Interviewer: What stands out at this site?

Designer: A tyrosine on a loop of the target, offering a broad ring to pack against and a hydroxyl for hydrogen bonding. The target is a DUF2726 domain-containing protein from Cyanophyceae, possibly just one domain of it. Every structure and every effect on binding here is computed, not measured.

Interviewer: The target sequence is: MLEFLRTCVDESYKIPTQVSLALCEIDSYLDKELRKFFFRSSVDALITDSDYKPCLVVYFQSSYHDSTEAKERDRKKATLLNLARVPLIYSRLKEFGLLHLFSKDEEVVFNLFTGEGRSKAEAIIRKYCKQIEYIGV

And the starting minibinder, with 82 residues, is: MSFEERKEKLRALFEEAQKLKDLRPKLTLAAIIVSKAETLIKEIEKEGGDDEDSKEILKEVKEIREKAKKIEAEVIKELANQ

How do they meet?

Designer: That tyrosine is the target's Tyr52. The binder's second helix lies against it and along the target's stretch from Lys14 to Glu25. The third helix and tail reach the target's Ser20, Arg35 and Phe39. Each round makes substitutions in the incumbent, the best design so far, and is compared with it.

Interviewer: What happens with Leu27 to Phe and Ala80 to Thr?

Designer: The pair is a poorer predicted binder. In the incumbent, Leu27 rests on the target's Leu23, while Ala80 touches its Phe39 and makes a backbone hydrogen bond to its Arg35. Both replacements are bulkier, but the variant has no reliable placement, so neither can be singled out.

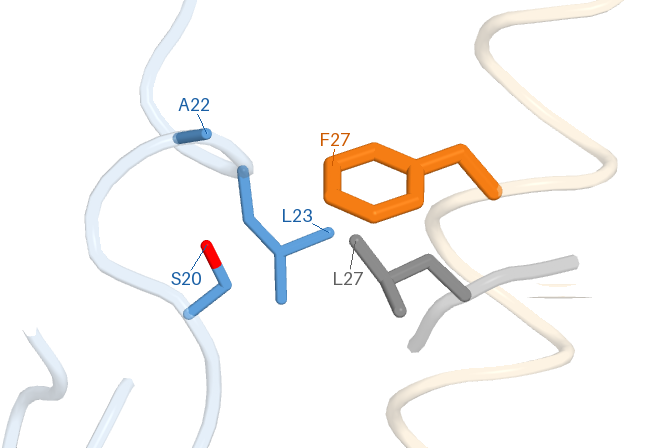
Leu27 to Phe beside target Ser20, Ala22 and Leu23, with the old side chain gray, the new one orange and target residues blue. Dashes in these pictures mark polar contacts in a single prediction; the discussion ignores those that don't recur across predictions.

Interviewer: And Ser35 to His with Gln82 to Tyr?

Designer: That scores below the incumbent. Ser35, on the second helix, only grazes the target's Thr17, and the terminal Gln82 hydrogen-bonds through its backbone to the target's Arg35. With rings at both positions, the docking is too uncertain to interpret.

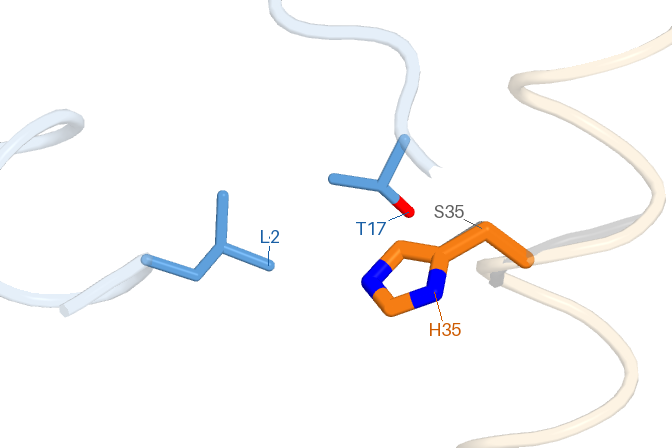
Ser35 to His, laid onto the earlier design's pose, near target Leu2 and Thr17.

Interviewer: What about Ala31 to Gln?

Designer: It is predicted to bind more weakly. Ala31 sets its methyl group against the target's Val19. A long polar side chain may suit that greasy spot badly, though no dependable pose confirms it.

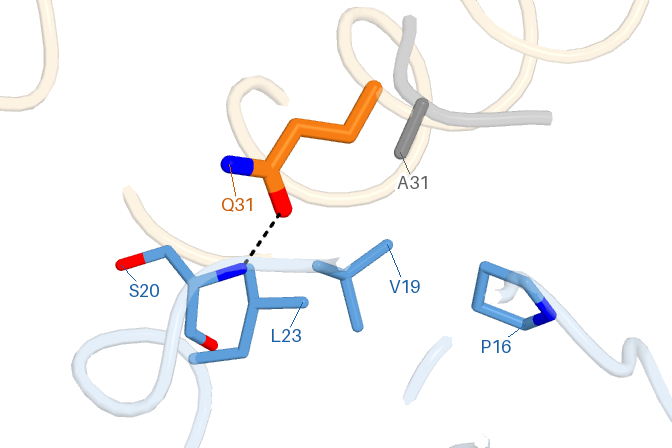
Ala31 to Gln among target Pro16, Val19, Ser20 and Leu23.

Interviewer: Leu79 to Lys, on the third helix?

Designer: Predicted binding diminishes. Leu79 brushes the target's Ala22, Arg35 and Phe39. Lysine could bring an unwelcome positive charge near that arginine, but the variant's position is unresolved.

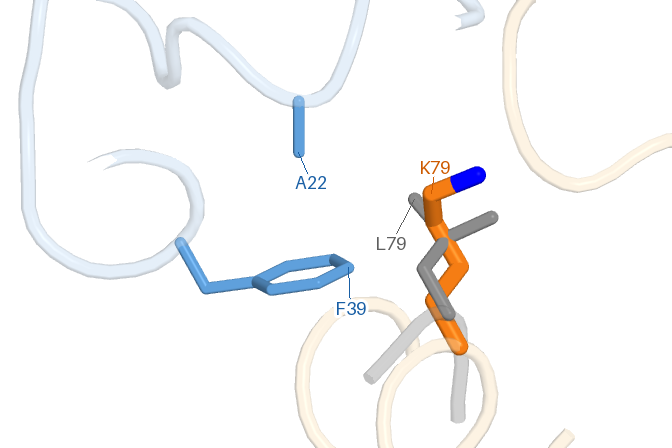
Leu79 to Lys, overlaid on the earlier pose, with target Ala22 and Phe39.

Interviewer: Suppose Leu79 goes to Met, along with Pro25 to Trp?

Designer: This also scores below the incumbent. Pro25, early in the second helix, leans on the target's Tyr52, and tryptophan is far larger. Methionine keeps position 79 nonpolar. Without a trustworthy complex, either could be responsible.

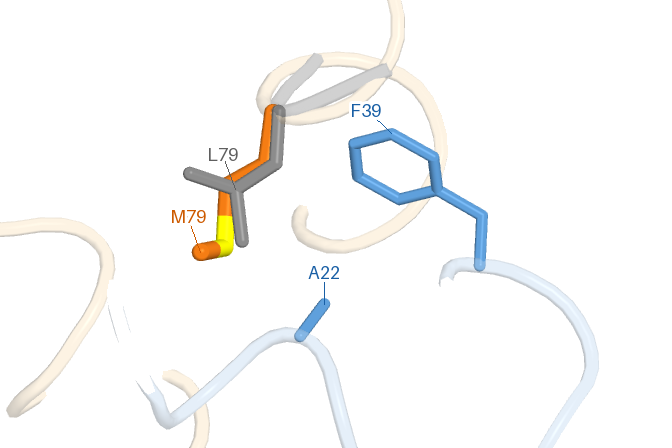
Leu79 to Met, overlaid on the earlier pose, with target Ala22 and Phe39.

Interviewer: How do Ile32 to Leu and Ala80 to Glu fare?

Designer: They make a far better predicted binder, which becomes the incumbent. Leu32 covers the target's Lys14 and Pro16, as isoleucine did. Glu80 keeps alanine's contacts and adds a salt bridge to the target's Arg40. Binder Leu27 gains target Ala22, and binder Ser35 hydrogen-bonds to the backbone of target Thr17, though binder Thr28 leaves Pro16. The charge pairing is a plausible cause, but the substitutions come together.

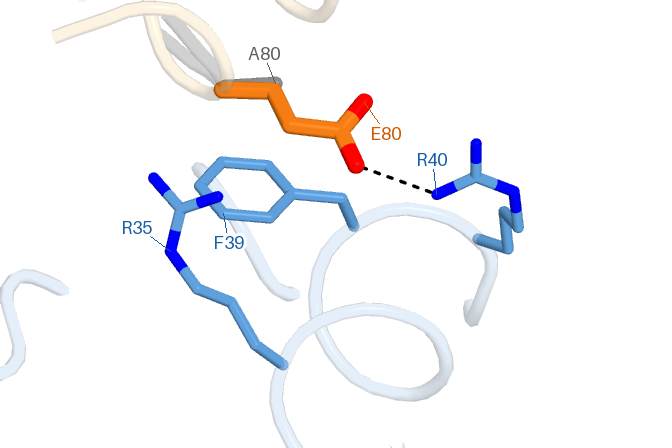
Ala80 to Glu with target Arg35, Phe39 and Arg40.

Interviewer: Then Ile76 to Phe with Glu80 to Lys?

Designer: The design is predicted to bind much more weakly. Ile76, on the third helix, spans the target's Ser20 and Phe39, whereas phenylalanine keeps only Phe39. Lysine cannot pair with the target's Arg40 and may repel it. The contacts just gained by binder Leu27 and Ser35 vanish, although binder Glu16 finds a hydrogen bond to target Tyr52.

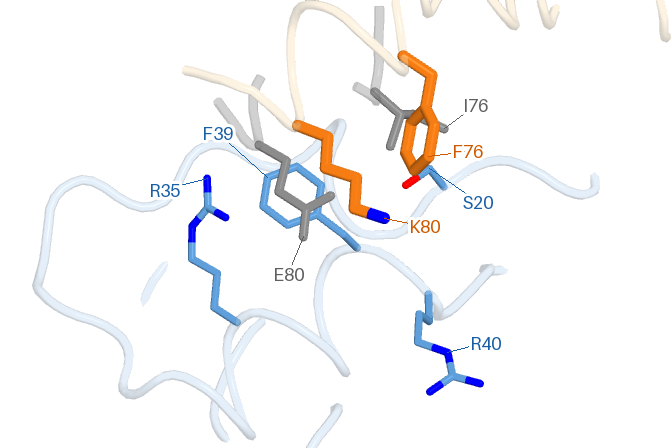
Glu80 to Lys and Ile76 to Phe with target Ser20, Arg35, Phe39 and Arg40.

Interviewer: And smaller residues there, Ile76 to Val and Glu80 to Ala?

Designer: Those score below the incumbent. The shorter valine misses the target's Ser20, and alanine gives up the salt bridge. This fits a useful role for glutamate, but again both positions change at once.

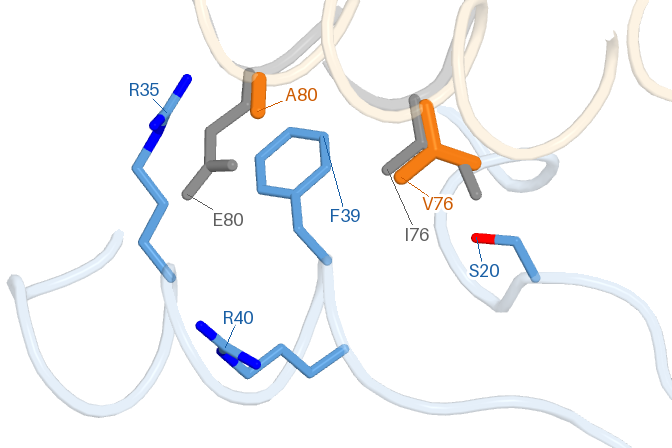
Glu80 to Ala and Ile76 to Val with target Ser20, Arg35, Phe39 and Arg40.

Interviewer: What does Leu29 to Ala do?

Designer: It is predicted to boost binding greatly, and it is carried forward. Both residues touch the target's Tyr52, but the smaller one may let the second helix settle more comfortably. Binder Leu27 now reaches target Ser20, and binder Arg24 moves its hydrogen bond from the backbone of target Ala22 to that of Cys24. Binder Thr28 lets go of target Leu23.

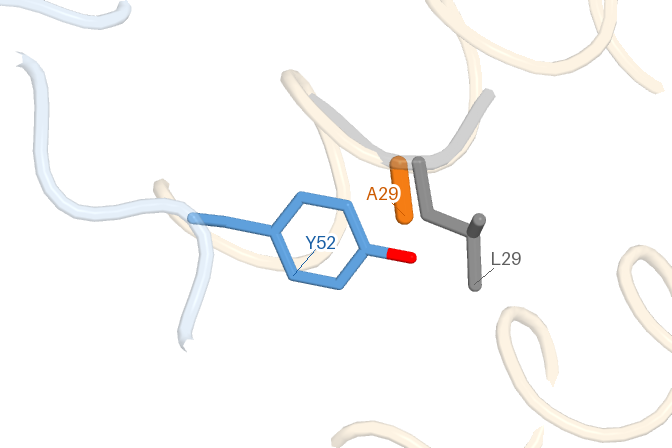
Leu29 to Ala beside target Tyr52.

Interviewer: Leu13 to Arg with Gln82 to His?

Designer: That is a far poorer predicted binder. Leu13, on the first helix, just skims the target's Tyr52, and arginine there puts a positive charge near the target's Lys14. Position 82 hardly meets the target as either residue, so repulsion is the likelier explanation. Binder Leu27 and Leu79 each lose packing too.

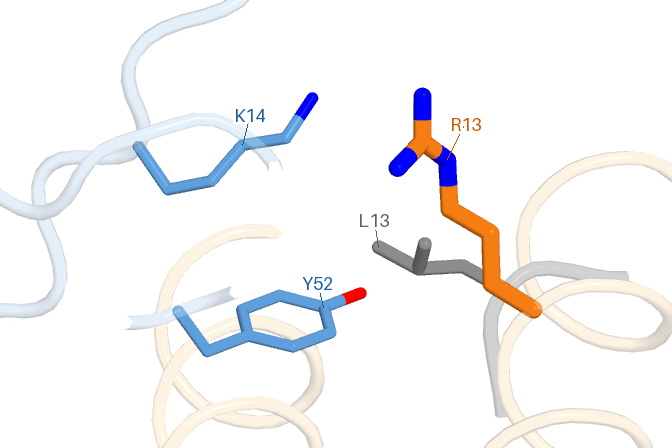
Leu13 to Arg near target Lys14 and Tyr52.

Interviewer: What about Leu32 to Thr and Ser35 to Thr?

Designer: Together they diminish predicted binding. Thr35 keeps serine's hydrogen bonds to the target's Thr17 and adds packing against it. The shorter, more polar Thr32 holds the target's Lys14 but loses Pro16. Binder Ala29 also parts from target Tyr52, and binder Leu27 from target Ser20.

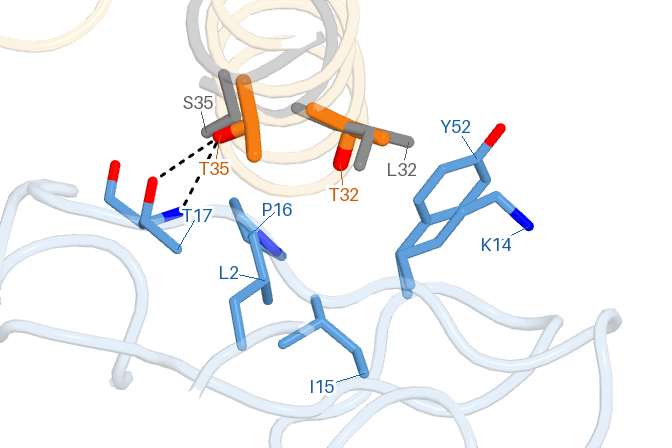
Ser35 to Thr and Leu32 to Thr with target Leu2, Lys14, Ile15, Pro16, Thr17 and Tyr52.

Interviewer: And Ala29 to Tyr?

Designer: It scores far below the incumbent. The new ring packs against the target's Tyr52 and even hydrogen-bonds to it, but binder Arg24, Leu27 and Ser35 lose their links to target Cys24, Ser20 and the Thr17 backbone, respectively. Since alanine beats both leucine and tyrosine, bulk here probably disturbs the helix's seating.

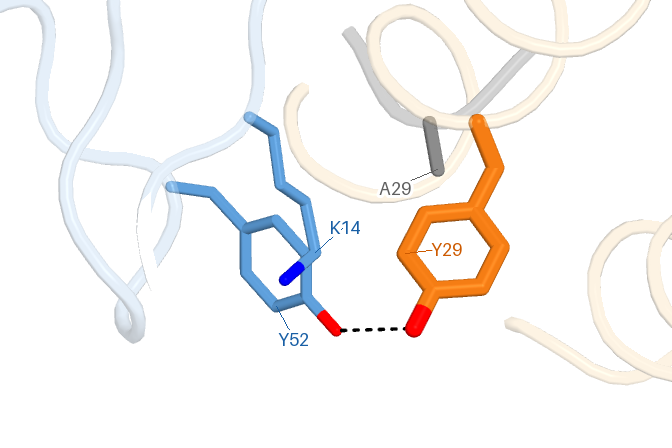
Ala29 to Tyr with target Lys14 and Tyr52.

Interviewer: How about Ile76 to Met?

Designer: Predicted binding is much weaker. Methionine retains the target's Ser20 and Phe39 and adds Ala22, yet binder Leu27 comes off Ser20, and binder Arg24 loses target Leu23 and Cys24. Isoleucine's compact, branched shape may fit better with the neighboring helix.

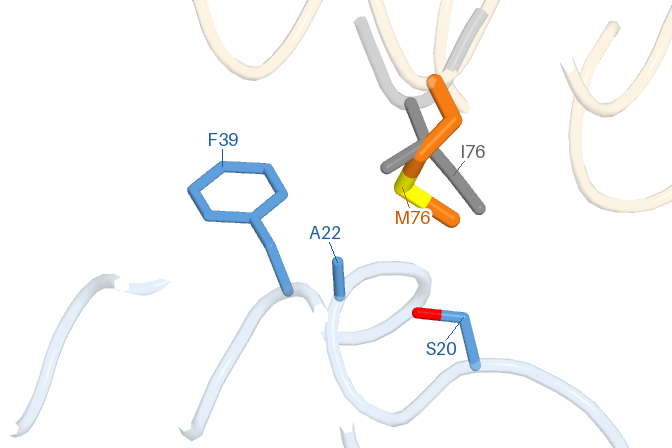
Ile76 to Met with target Ser20, Ala22 and Phe39.

Interviewer: Gln18 to Lys with Ser35 to Thr?

Designer: This is a better predicted binder and takes over as incumbent. Position 18, on the first helix, has no lasting target contact before or after. Threonine preserves the hydrogen bonds to the target's Thr17, and its extra methyl likely supplies the added packing. That is the visible gain, though Lys18 could contribute indirectly.

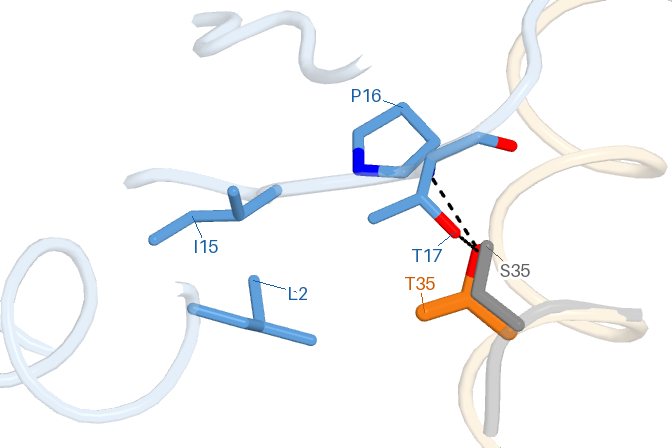
Ser35 to Thr with target Leu2, Ile15, Pro16 and Thr17.

Interviewer: What of Thr28 to Leu and Lys77 to Glu?

Designer: They are predicted to weaken binding. Thr28 touches only the target's Tyr52, while leucine also reaches Pro16, Leu23 and Thr48. However, binder Ala29 loses Tyr52, and binder Thr35 drops a hydrogen bond to target Thr17. Leucine may be crowding its neighbors out, although the charge reversal at 77, which makes no steady contact, could also matter.

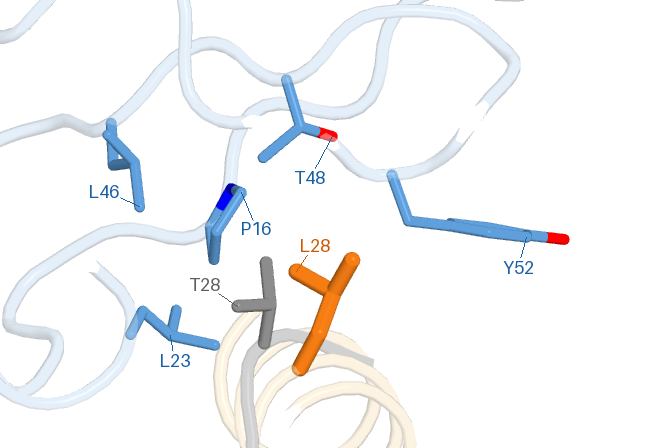
Thr28 to Leu among target Pro16, Leu23, Leu46, Thr48 and Tyr52.

Interviewer: Arg6 to Leu?

Designer: It scores level with the incumbent, which stays. Neither side chain engages the target from this first-helix position.

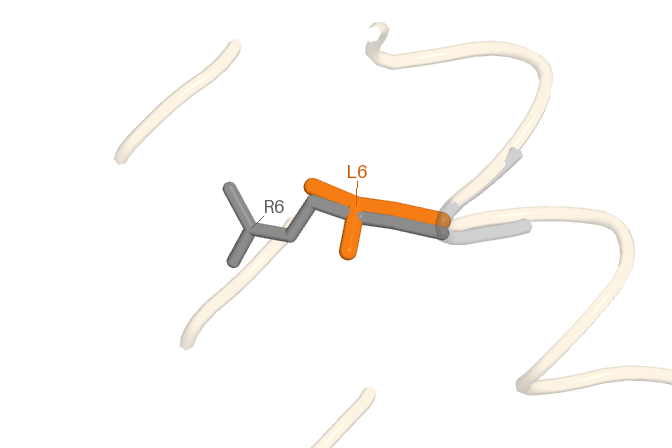
Arg6 to Leu, with no target residue close enough to draw.

Interviewer: And Leu27 to Ala with Leu32 to Thr?

Designer: Predicted binding is about unchanged, so the incumbent holds. Ala27 gives up nearly all of leucine's packing on the target's Ser20, Ala22 and Leu23, and Thr32 again misses Pro16. Binder Arg24 trades its bond to target Cys24 for one to Ala22, plus a salt bridge to Glu25. That might compensate, but the contacts don't fully explain the tie.

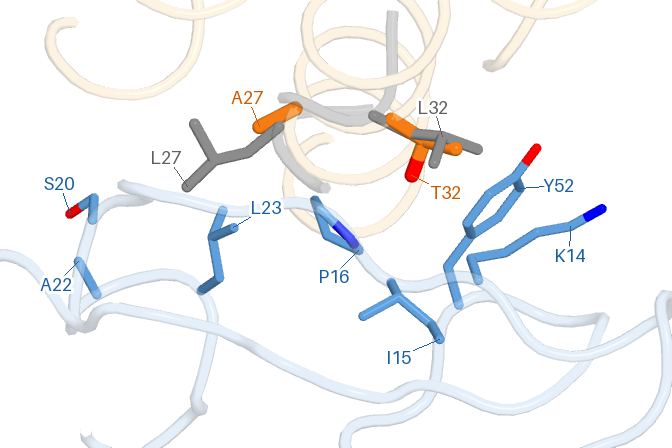
Leu32 to Thr and Leu27 to Ala with target Lys14, Ile15, Pro16, Ser20, Ala22, Leu23 and Tyr52.

Interviewer: What if Leu32 to Thr comes with Asp22 to Lys?

Designer: That variant scores below the incumbent. Position 22, in a binder loop, holds no stable target contact either way. Thr32 loses the target's Pro16, binder Ala29 leaves target Tyr52, and binder Leu27 leaves target Ala22. Threonine at 32 never appears alone and once ties, so its own cost remains uncertain.

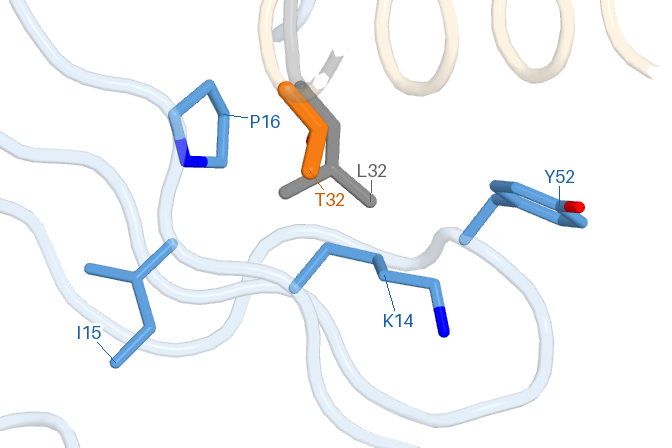
Leu32 to Thr with target Lys14, Ile15, Pro16 and Tyr52.

Interviewer: Which design is best overall?

Designer: The one carrying Gln18 to Lys, Leu29 to Ala, Ile32 to Leu, Ser35 to Thr and Ala80 to Glu. It is a far better predicted binder than the start, with a confidently modelled interface. Its sequence is: MSFEERKEKLRALFEEAKKLKDLRPKLTAAALIVTKAETLIKEIEKEGGDDEDSKEILKEVKEIREKAKKIEAEVIKELENQ

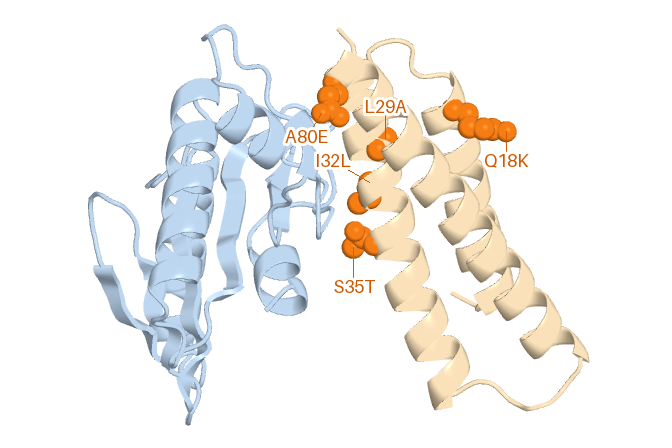
The whole final complex, target pale blue and binder pale orange, with side chains that differ from the start as orange spheres.

Interviewer: So what does this target want?

Designer: The predictions favor small side chains where the second helix lies close: alanine at binder 29, joining Leu20, Pro25 and Thr28 around target Tyr52, and alanine at 31 against target Val19. They lean toward leucine at 32 over target Lys14 and Pro16, and threonine at 35 to bond and pack with target Thr17. Binder Arg24 and Leu27 cover the region around target Leu23, though Leu27 appears replaceable in one pairing.

On the third helix, they favor isoleucine at 76 by target Ser20, leucine at 79 by target Ala22, and an acid at 80 facing target Arg40. They disfavor bulk at 29 and 31, methionine at 76, and positive charge near the target's Lys14, Arg35 or Arg40. Extra contacts at one position can come with weaker predicted binding when its neighbors lose theirs.